Engineer: The target is the bacterial phage gp6-like head-tail connector protein: MQRIDLARAKLHLRVDGDEEDALIEGWIAAAYLAIEGKIFAKLYEDQAEIPEGAVGLVIDEAIHSAAQLIIGHLYANREAVAPGQAAGIPMGADWLLLPYINTAGGF

The starting binder is this nanobody: EVQLVESGGGLVQPGRSLTLSCAASGSISGFSVMGWYRQAPGKQRELVAAIHESVTRYADSVKGRFTISRDNAKNSIYLQMNSLRPEDTALYYCARADVLPGDEVYWGQGTQVTVSS

Computed backbone of the complex, before any changes:
């Protein structure tokens, strides 16, 4: 699946203006970094993009849902994230990532 | 404040089926994840199944036997438990995680499922 882009994030968040575009782009990036850190794998939009020998996963519906939840959480709490900084993962998003992590780490 | 009420537990023989229900007092939003946990005596509580929108996830131990579903009109989720085994014996909790406005998790009181010959 494609990564959530700015336009789709704004639609999901019901944001009409452009004033927060840079913040939302930062939160999108932070959400995907958080998921990658949790599952210990890089995320790709399709199988062909995964380099040989890389630990990578293709974005599926569960990863897409987790990203939406994390972006929504950051937006609602107005958390500042630095470029390249991973976000914290709210507990509901963790439940969706369970099959990508061992059960000893989540709950 | 969200309240969760489970029902449908009981004593059943191995190989039989049960359906658990959980009614939520507040509406289930696109920023809510619903799930079922279970805790057997002397064990840690474990996630059994989760649902967000149409996306479902299952613990490996129940995959193919249990099905989580949701009815938004009734603010309810269900757990269809087929091919029950003695190791499924546990107190089953409905859980709701709201990522908005905070990072809140709500728990039901639990419903007992006992699978015994």
């Amino acid at each position: 699946m494609q990564r959530i882009d700015l336009a789709r994030a704004k639609l999901h968040l019901r944001v009409d203006g452009d004033e927060e575009d840079a913040l939302i782009e930062g939160w999108i990036a932070a959400a995907y970094l958080a998921i990658e850190g949790k599952i210990f794998a890089k995320l790709y939009e399709d199988q062909a993009e995964i380099p040989e020998g890389a630990v990578g996963l293709v974005i599926d519906e569960a990863i897409h849902s987790a990203a939406q939840l994390i972006i929504g959480h950051l937006y609602a709490n107005r958390e500042a994230v630095a470029p390249g900084q991973a976000a914290g993962i709210p507990m509901g998003a963790d439940w969706l990532l369970l099959p990508y992590i061992n059960t000893a780490g989540g709950f | 404040e969200v309240q969760l009420v489970e029902s449908g537990g009981g004593l059943v023989q191995p190989g039989r089926s049960l359906t658990l229900s959980c009614a939520a007092s507040g509406s289930i939003s696109g920023f809510s994840v619903m799930g079922w946990y279970r805790q057997a005596p002397g064990k840690q509580r474990e996630l059994v199944a989760a649902i967000h929108e149409s996306v479902t996830r299952y613990a490996d131990s129940v995959k193919g036997r249990f099905t989580i579903s949701r009815d938004n009109a009734k603010n309810s989720i269900y757990l269809q438990m087929n091919s029950l085994r003695p190791e499924d014996t546990a107190l089953y909790y409905c859980a709701r995680a709201d990522v908005l406005p905070g990072d809140e998790v709500y728990w039901g009181q639990g419903t007992q499922v006992t699978v015994s010959s």

Analyst: Every structure and outcome here is predicted, and none is measured.

Engineer: Numbering each chain sequentially, the binder's F31 in CDR1 rests against target H12 and G72. Is binding better after F31I, or not?

Analyst: It's predicted to be far worse. No reliable bound arrangement emerges, so I can only infer that a short, branched side chain is a poor substitute for the flat ring.

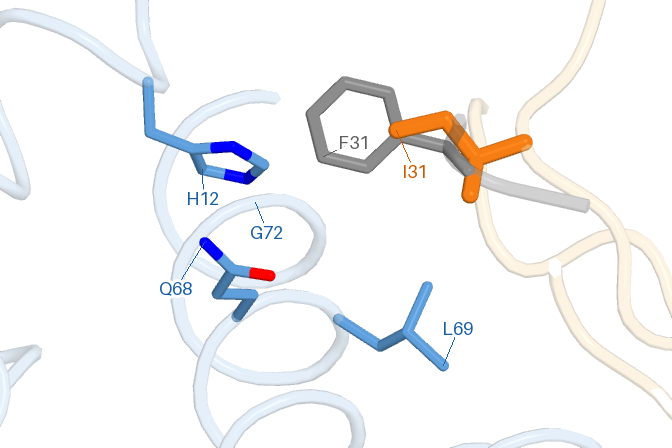
F31I is shown near target H12, Q68, L69 and G72, with the old side chain gray, the new one orange and target residues blue. These views use one predicted model apiece and draw its polar contacts as dashes; the text goes by what most predictions agree on, which may be fewer bonds.

Engineer: In CDR3, V99 touches target L69 and P90, and its backbone hydrogen-bonds to H73. Can V99G be regarded as beneficial?

Analyst: No, it is predicted to be detrimental, and the binder's placement becomes uncertain. Glycine removes the hydrophobic side chain and may also loosen the loop.

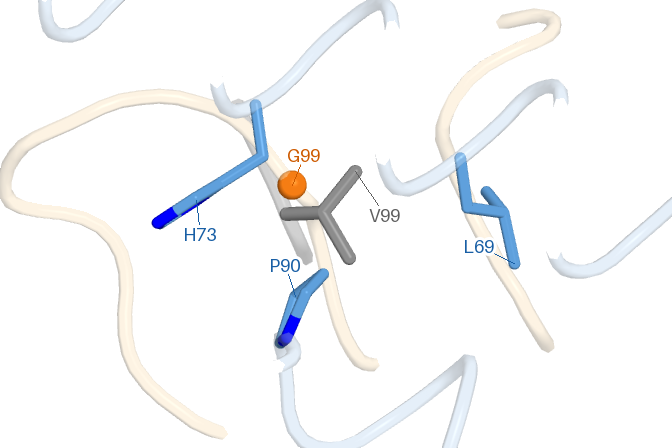
V99G is shown with target L69, H73 and P90.

Engineer: V33 in CDR1 contacts target L69, G92, W95 and L96. After V33I, how well does this variant bind?

Analyst: About as well as before, by prediction, so valine stays. Isoleucine keeps all those contacts except L69, while packing against target S65 passes from binder H52 to V55. The extra carbon seems tolerated without adding anything.

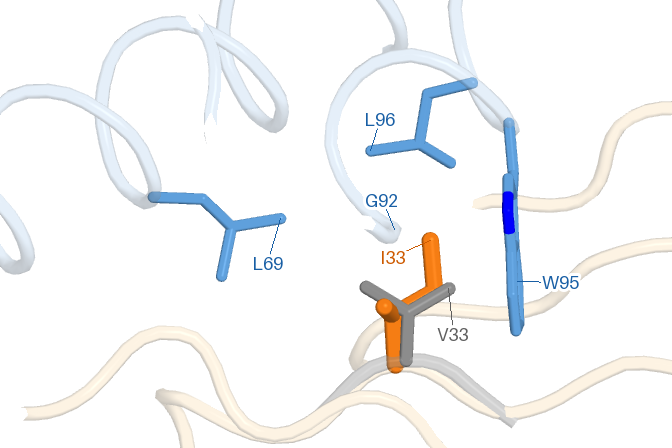
V33I is shown with target L69, G92, W95 and L96.

Engineer: V55 in CDR2 lies against target E61 and A62. Tell me what V55E does to affinity.

Analyst: It sharply lowers the predicted affinity. There is no dependable complex to inspect, but a negative charge beside target E61 would plausibly be repelled.

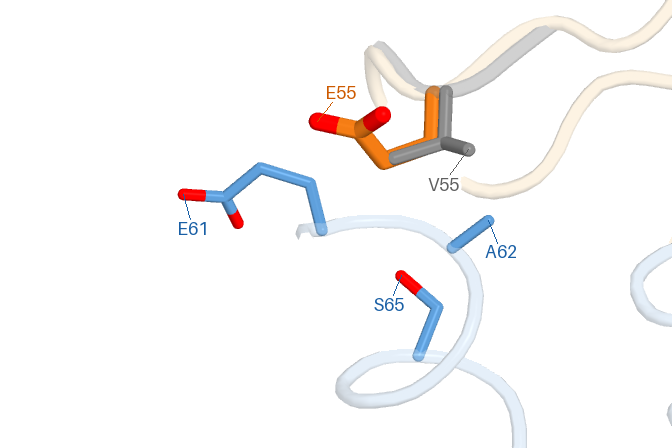
V55E is shown with target E61, A62 and S65.

Engineer: Back at binder F31, next to target H12 and G72, is binding better after F31L?

Analyst: No, predicted binding is worse, and the new contacts can't be trusted. Leucine, like isoleucine, is hydrophobic, which suggests this site also needs the breadth of an aromatic ring.

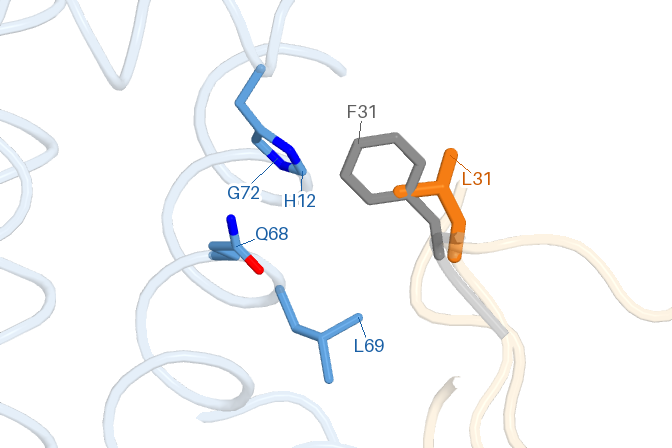
F31L is shown with target H12, Q68, L69 and G72.

Engineer: V99N puts an amide where the binder's valine meets target L69 and P90. Does that benefit engagement?

Analyst: No, it is expected to hurt, and it leaves the docking unclear. With glycine also losing, the likely need is a nonpolar side chain to cover those two nonpolar neighbours.

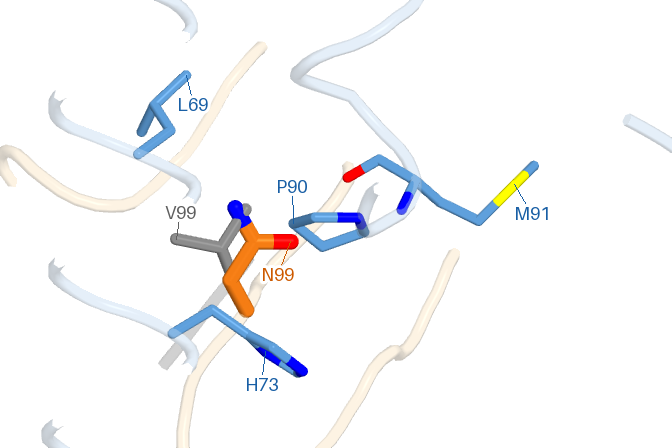
V99N is shown with target L69, H73, P90 and M91.

Engineer: The binder's R96 in CDR3 only grazes target W95. How well does the nanobody bind after R96Y?

Analyst: Less well, the prediction suggests, with no convincing fit to the target. So slight a contact doesn't explain the loss, though arginine may support the loop's shape.

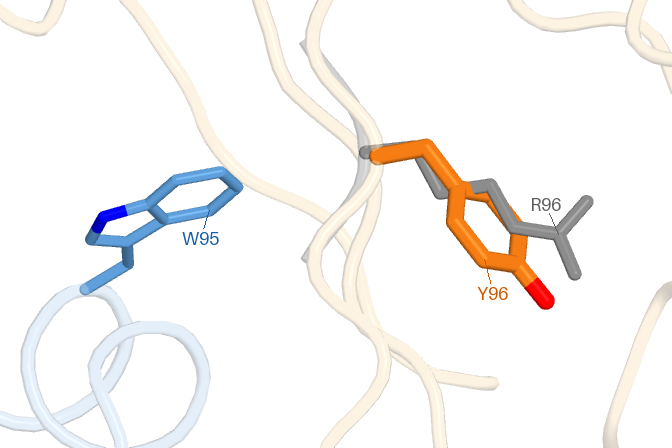
R96Y is shown with target W95.

Engineer: R57 in CDR2 leans on target A62, L96 and P99. What does R57Q do to affinity?

Analyst: It raises the computed affinity, and this variant becomes the current lead. Glutamine still touches target L96 and P99 and adds a hydrogen bond to the L96 backbone. A shorter, neutral side chain may suit this largely nonpolar patch while reaching its polar main chain.

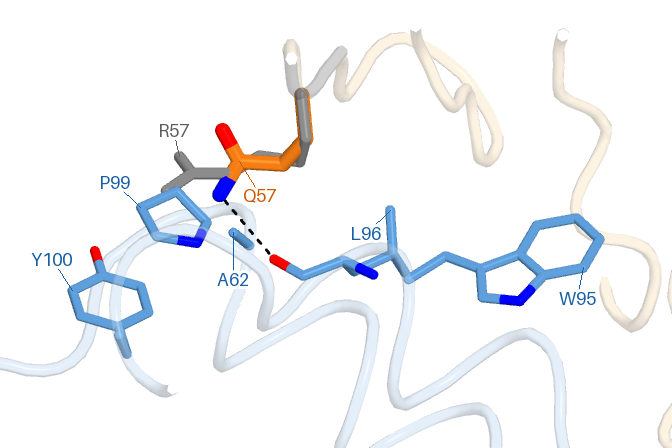
R57Q is shown with target A62, W95, L96, P99 and Y100.

Engineer: P101 in CDR3 just brushes target A76 and N77. Is binding better with P101G added, or not?

Analyst: Better, as modelled, so the current lead now carries R57Q+P101G. Glycine only skims target N77. Binder D103 gains packing against target M91, while binder V33 loses it against L96. Removing proline's rigid ring may let the loop settle more comfortably.

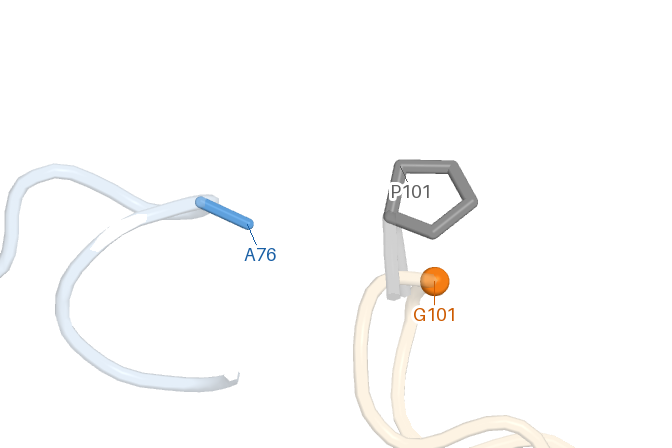
P101G is shown with target A76.

Engineer: D103, also in CDR3, sits against target P90 and M91 and hydrogen-bonds to the M91 backbone. Can D103L be counted as beneficial?

Analyst: No, it is predicted to be strongly detrimental. Leucine loses the hydrogen bond and hardly reaches M91, although binder V55 gains contact with target S65. This position may need polarity despite its nonpolar neighbours.

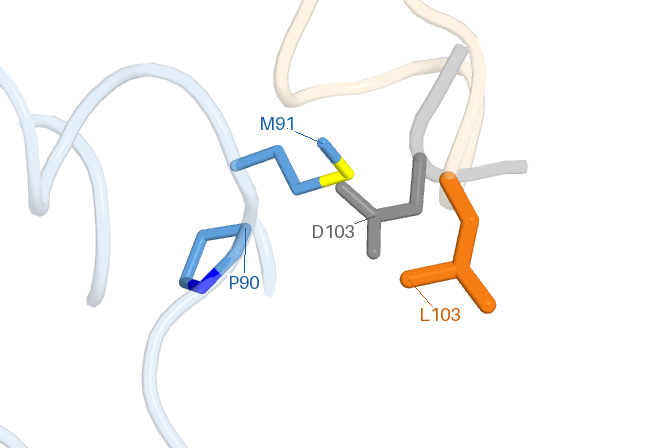
D103L is shown with target P90 and M91.

Engineer: A59 in CDR2 makes only glancing contact with target L98. After A59S, how well does it bind?

Analyst: Predicted binding is about level with the current lead, so the edit isn't kept. Serine touches L98 just as lightly, and is probably too peripheral to matter.

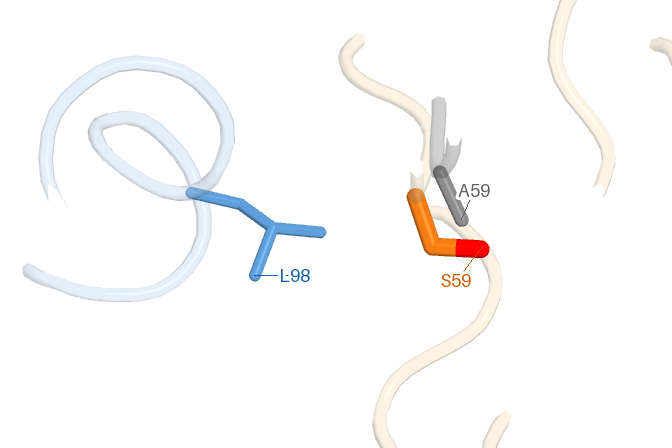
A59S is shown with target L98.

Engineer: D103S shortens the binder residue that meets target P90 and bonds to M91. Tell me its effect on affinity.

Analyst: It leaves predicted affinity essentially unchanged, and aspartate stays. Serine retains only the P90 contact, so the missing hydrogen bond alone is unlikely to explain leucine's result.

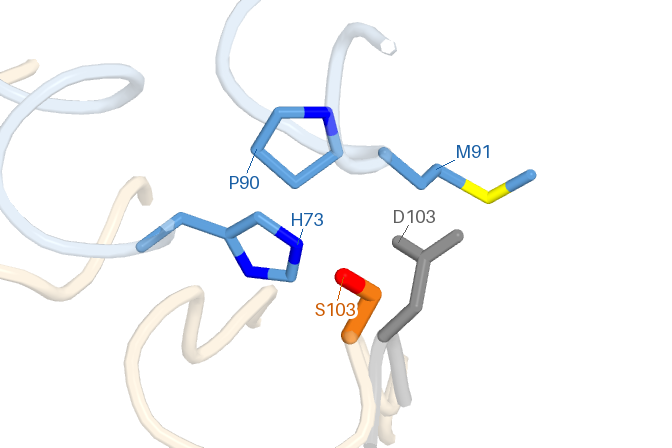
D103S is shown with target H73, P90 and M91.

Engineer: D103E keeps the charge beside target P90 and M91 but lengthens the side chain. Is binding better?

Analyst: Not better, but about the same in the prediction, so the current lead stands. Glutamate also touches only P90. Polar residues of different lengths appear acceptable here.

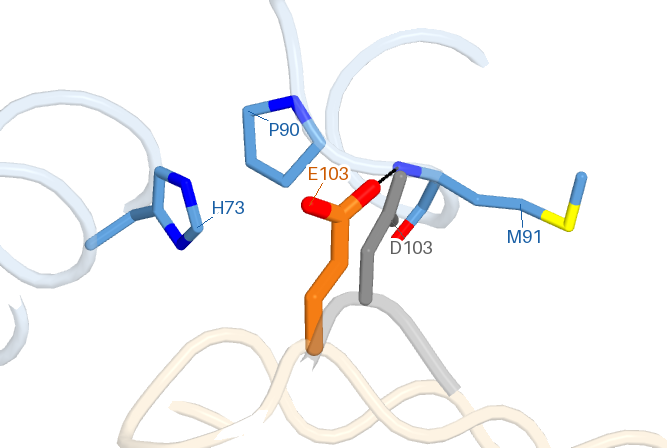
D103E is shown with target H73, P90 and M91.

Engineer: In the current lead, Q57 contacts target A62, L96 and P99 and bonds to the L96 backbone. Is Q57F beneficial for engagement?

Analyst: No, the computed effect is very harmful. The ring lies against target L98 and P99, giving up A62, L96 and the hydrogen bond, and binder L47 loses its contact with L98. Phenylalanine cannot replace that bond, and its bulk may disturb the neighbouring packing.

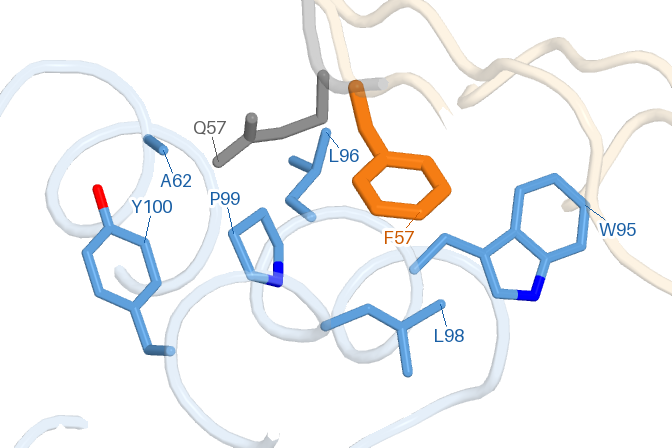
Q57F is shown with target A62, W95, L96, L98, P99 and Y100.

Engineer: D103F puts a ring in place of the aspartate by target P90 and M91. How well does that variant bind?

Analyst: Far less well than the current lead, by prediction. The hydrogen bond goes, yet the ring touches target H73, P90 and M91, and binder A97 also reaches M91. As with leucine, lost polarity is a plausible cause, and extra contacts don't compensate.

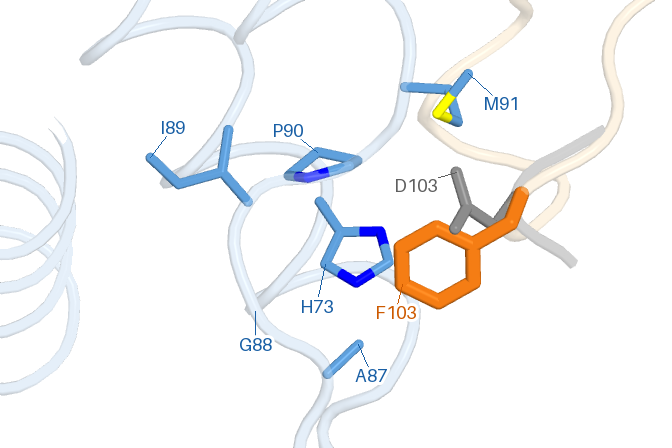
D103F is shown with target H73, A87, G88, I89, P90 and M91.

Engineer: Binder F31 now touches target H12, L13 and G72. What does F31W do to affinity?

Analyst: It raises the predicted affinity, and the edit joins the current lead. Tryptophan keeps those contacts and extends to target L69. Given the losses with isoleucine and leucine, a broad aromatic face probably fits best over this patch, where G72 has no side chain in the way.

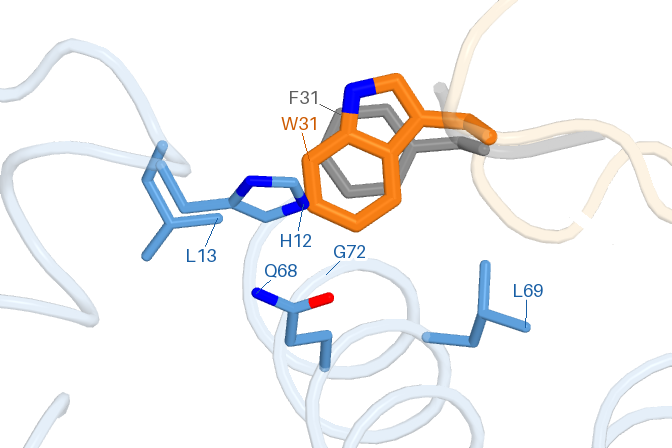
F31W is shown with target H12, L13, Q68, L69 and G72.

Engineer: Which design comes out best overall?

Analyst: F31W+R57Q+P101G, which is predicted to bind far better than the starting nanobody and has a confidently modelled interface. Its sequence is: EVQLVESGGGLVQPGRSLTLSCAASGSISGWSVMGWYRQAPGKQRELVAAIHESVTQYADSVKGRFTISRDNAKNSIYLQMNSLRPEDTALYYCARADVLGGDEVYWGQGTQVTVSS

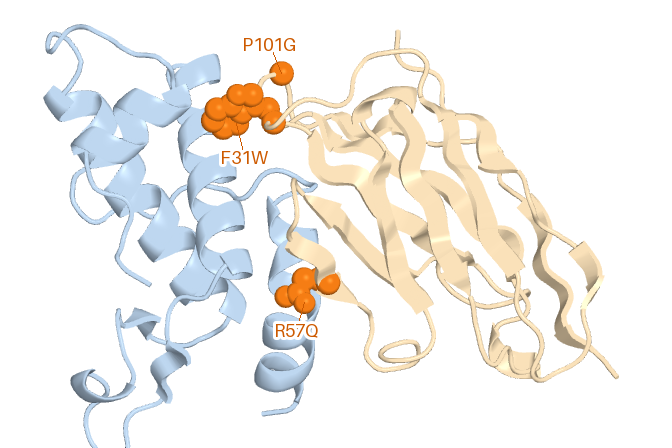
The final complex is shown with the target pale blue, the binder pale orange and the F31W+R57Q+P101G positions as orange spheres.

Engineer: What does this target want from a binder?

Analyst: The predictions favor covering a mostly helical, largely nonpolar surface, with a few well-placed hydrogen bonds. Target W95 is surrounded by binder V33, Y37, L47, A50, A95, A97 and V105, and Y37 hydrogen-bonds to it. Binder H52 bonds to target S65, and binder L100 covers target G72 and A76. Of these, only V33 is varied, so the importance of the rest is inferred from contacts.

Elsewhere on the binder, they favor a large aromatic at 31, glutamine at 57 to reach the target's L96 backbone, valine at 99 against target L69 and P90, and glycine over proline at 101. Position 103 does best when polar, with aspartate, serine and glutamate about equal.

They argue against leucine or isoleucine at 31, a negative charge at 55 beside target E61, phenylalanine at 57, glycine or asparagine at 99, and bulky hydrophobic residues at 103. Tyrosine at 96 is also disfavored, so even a residue that scarcely meets the target may not be free to change.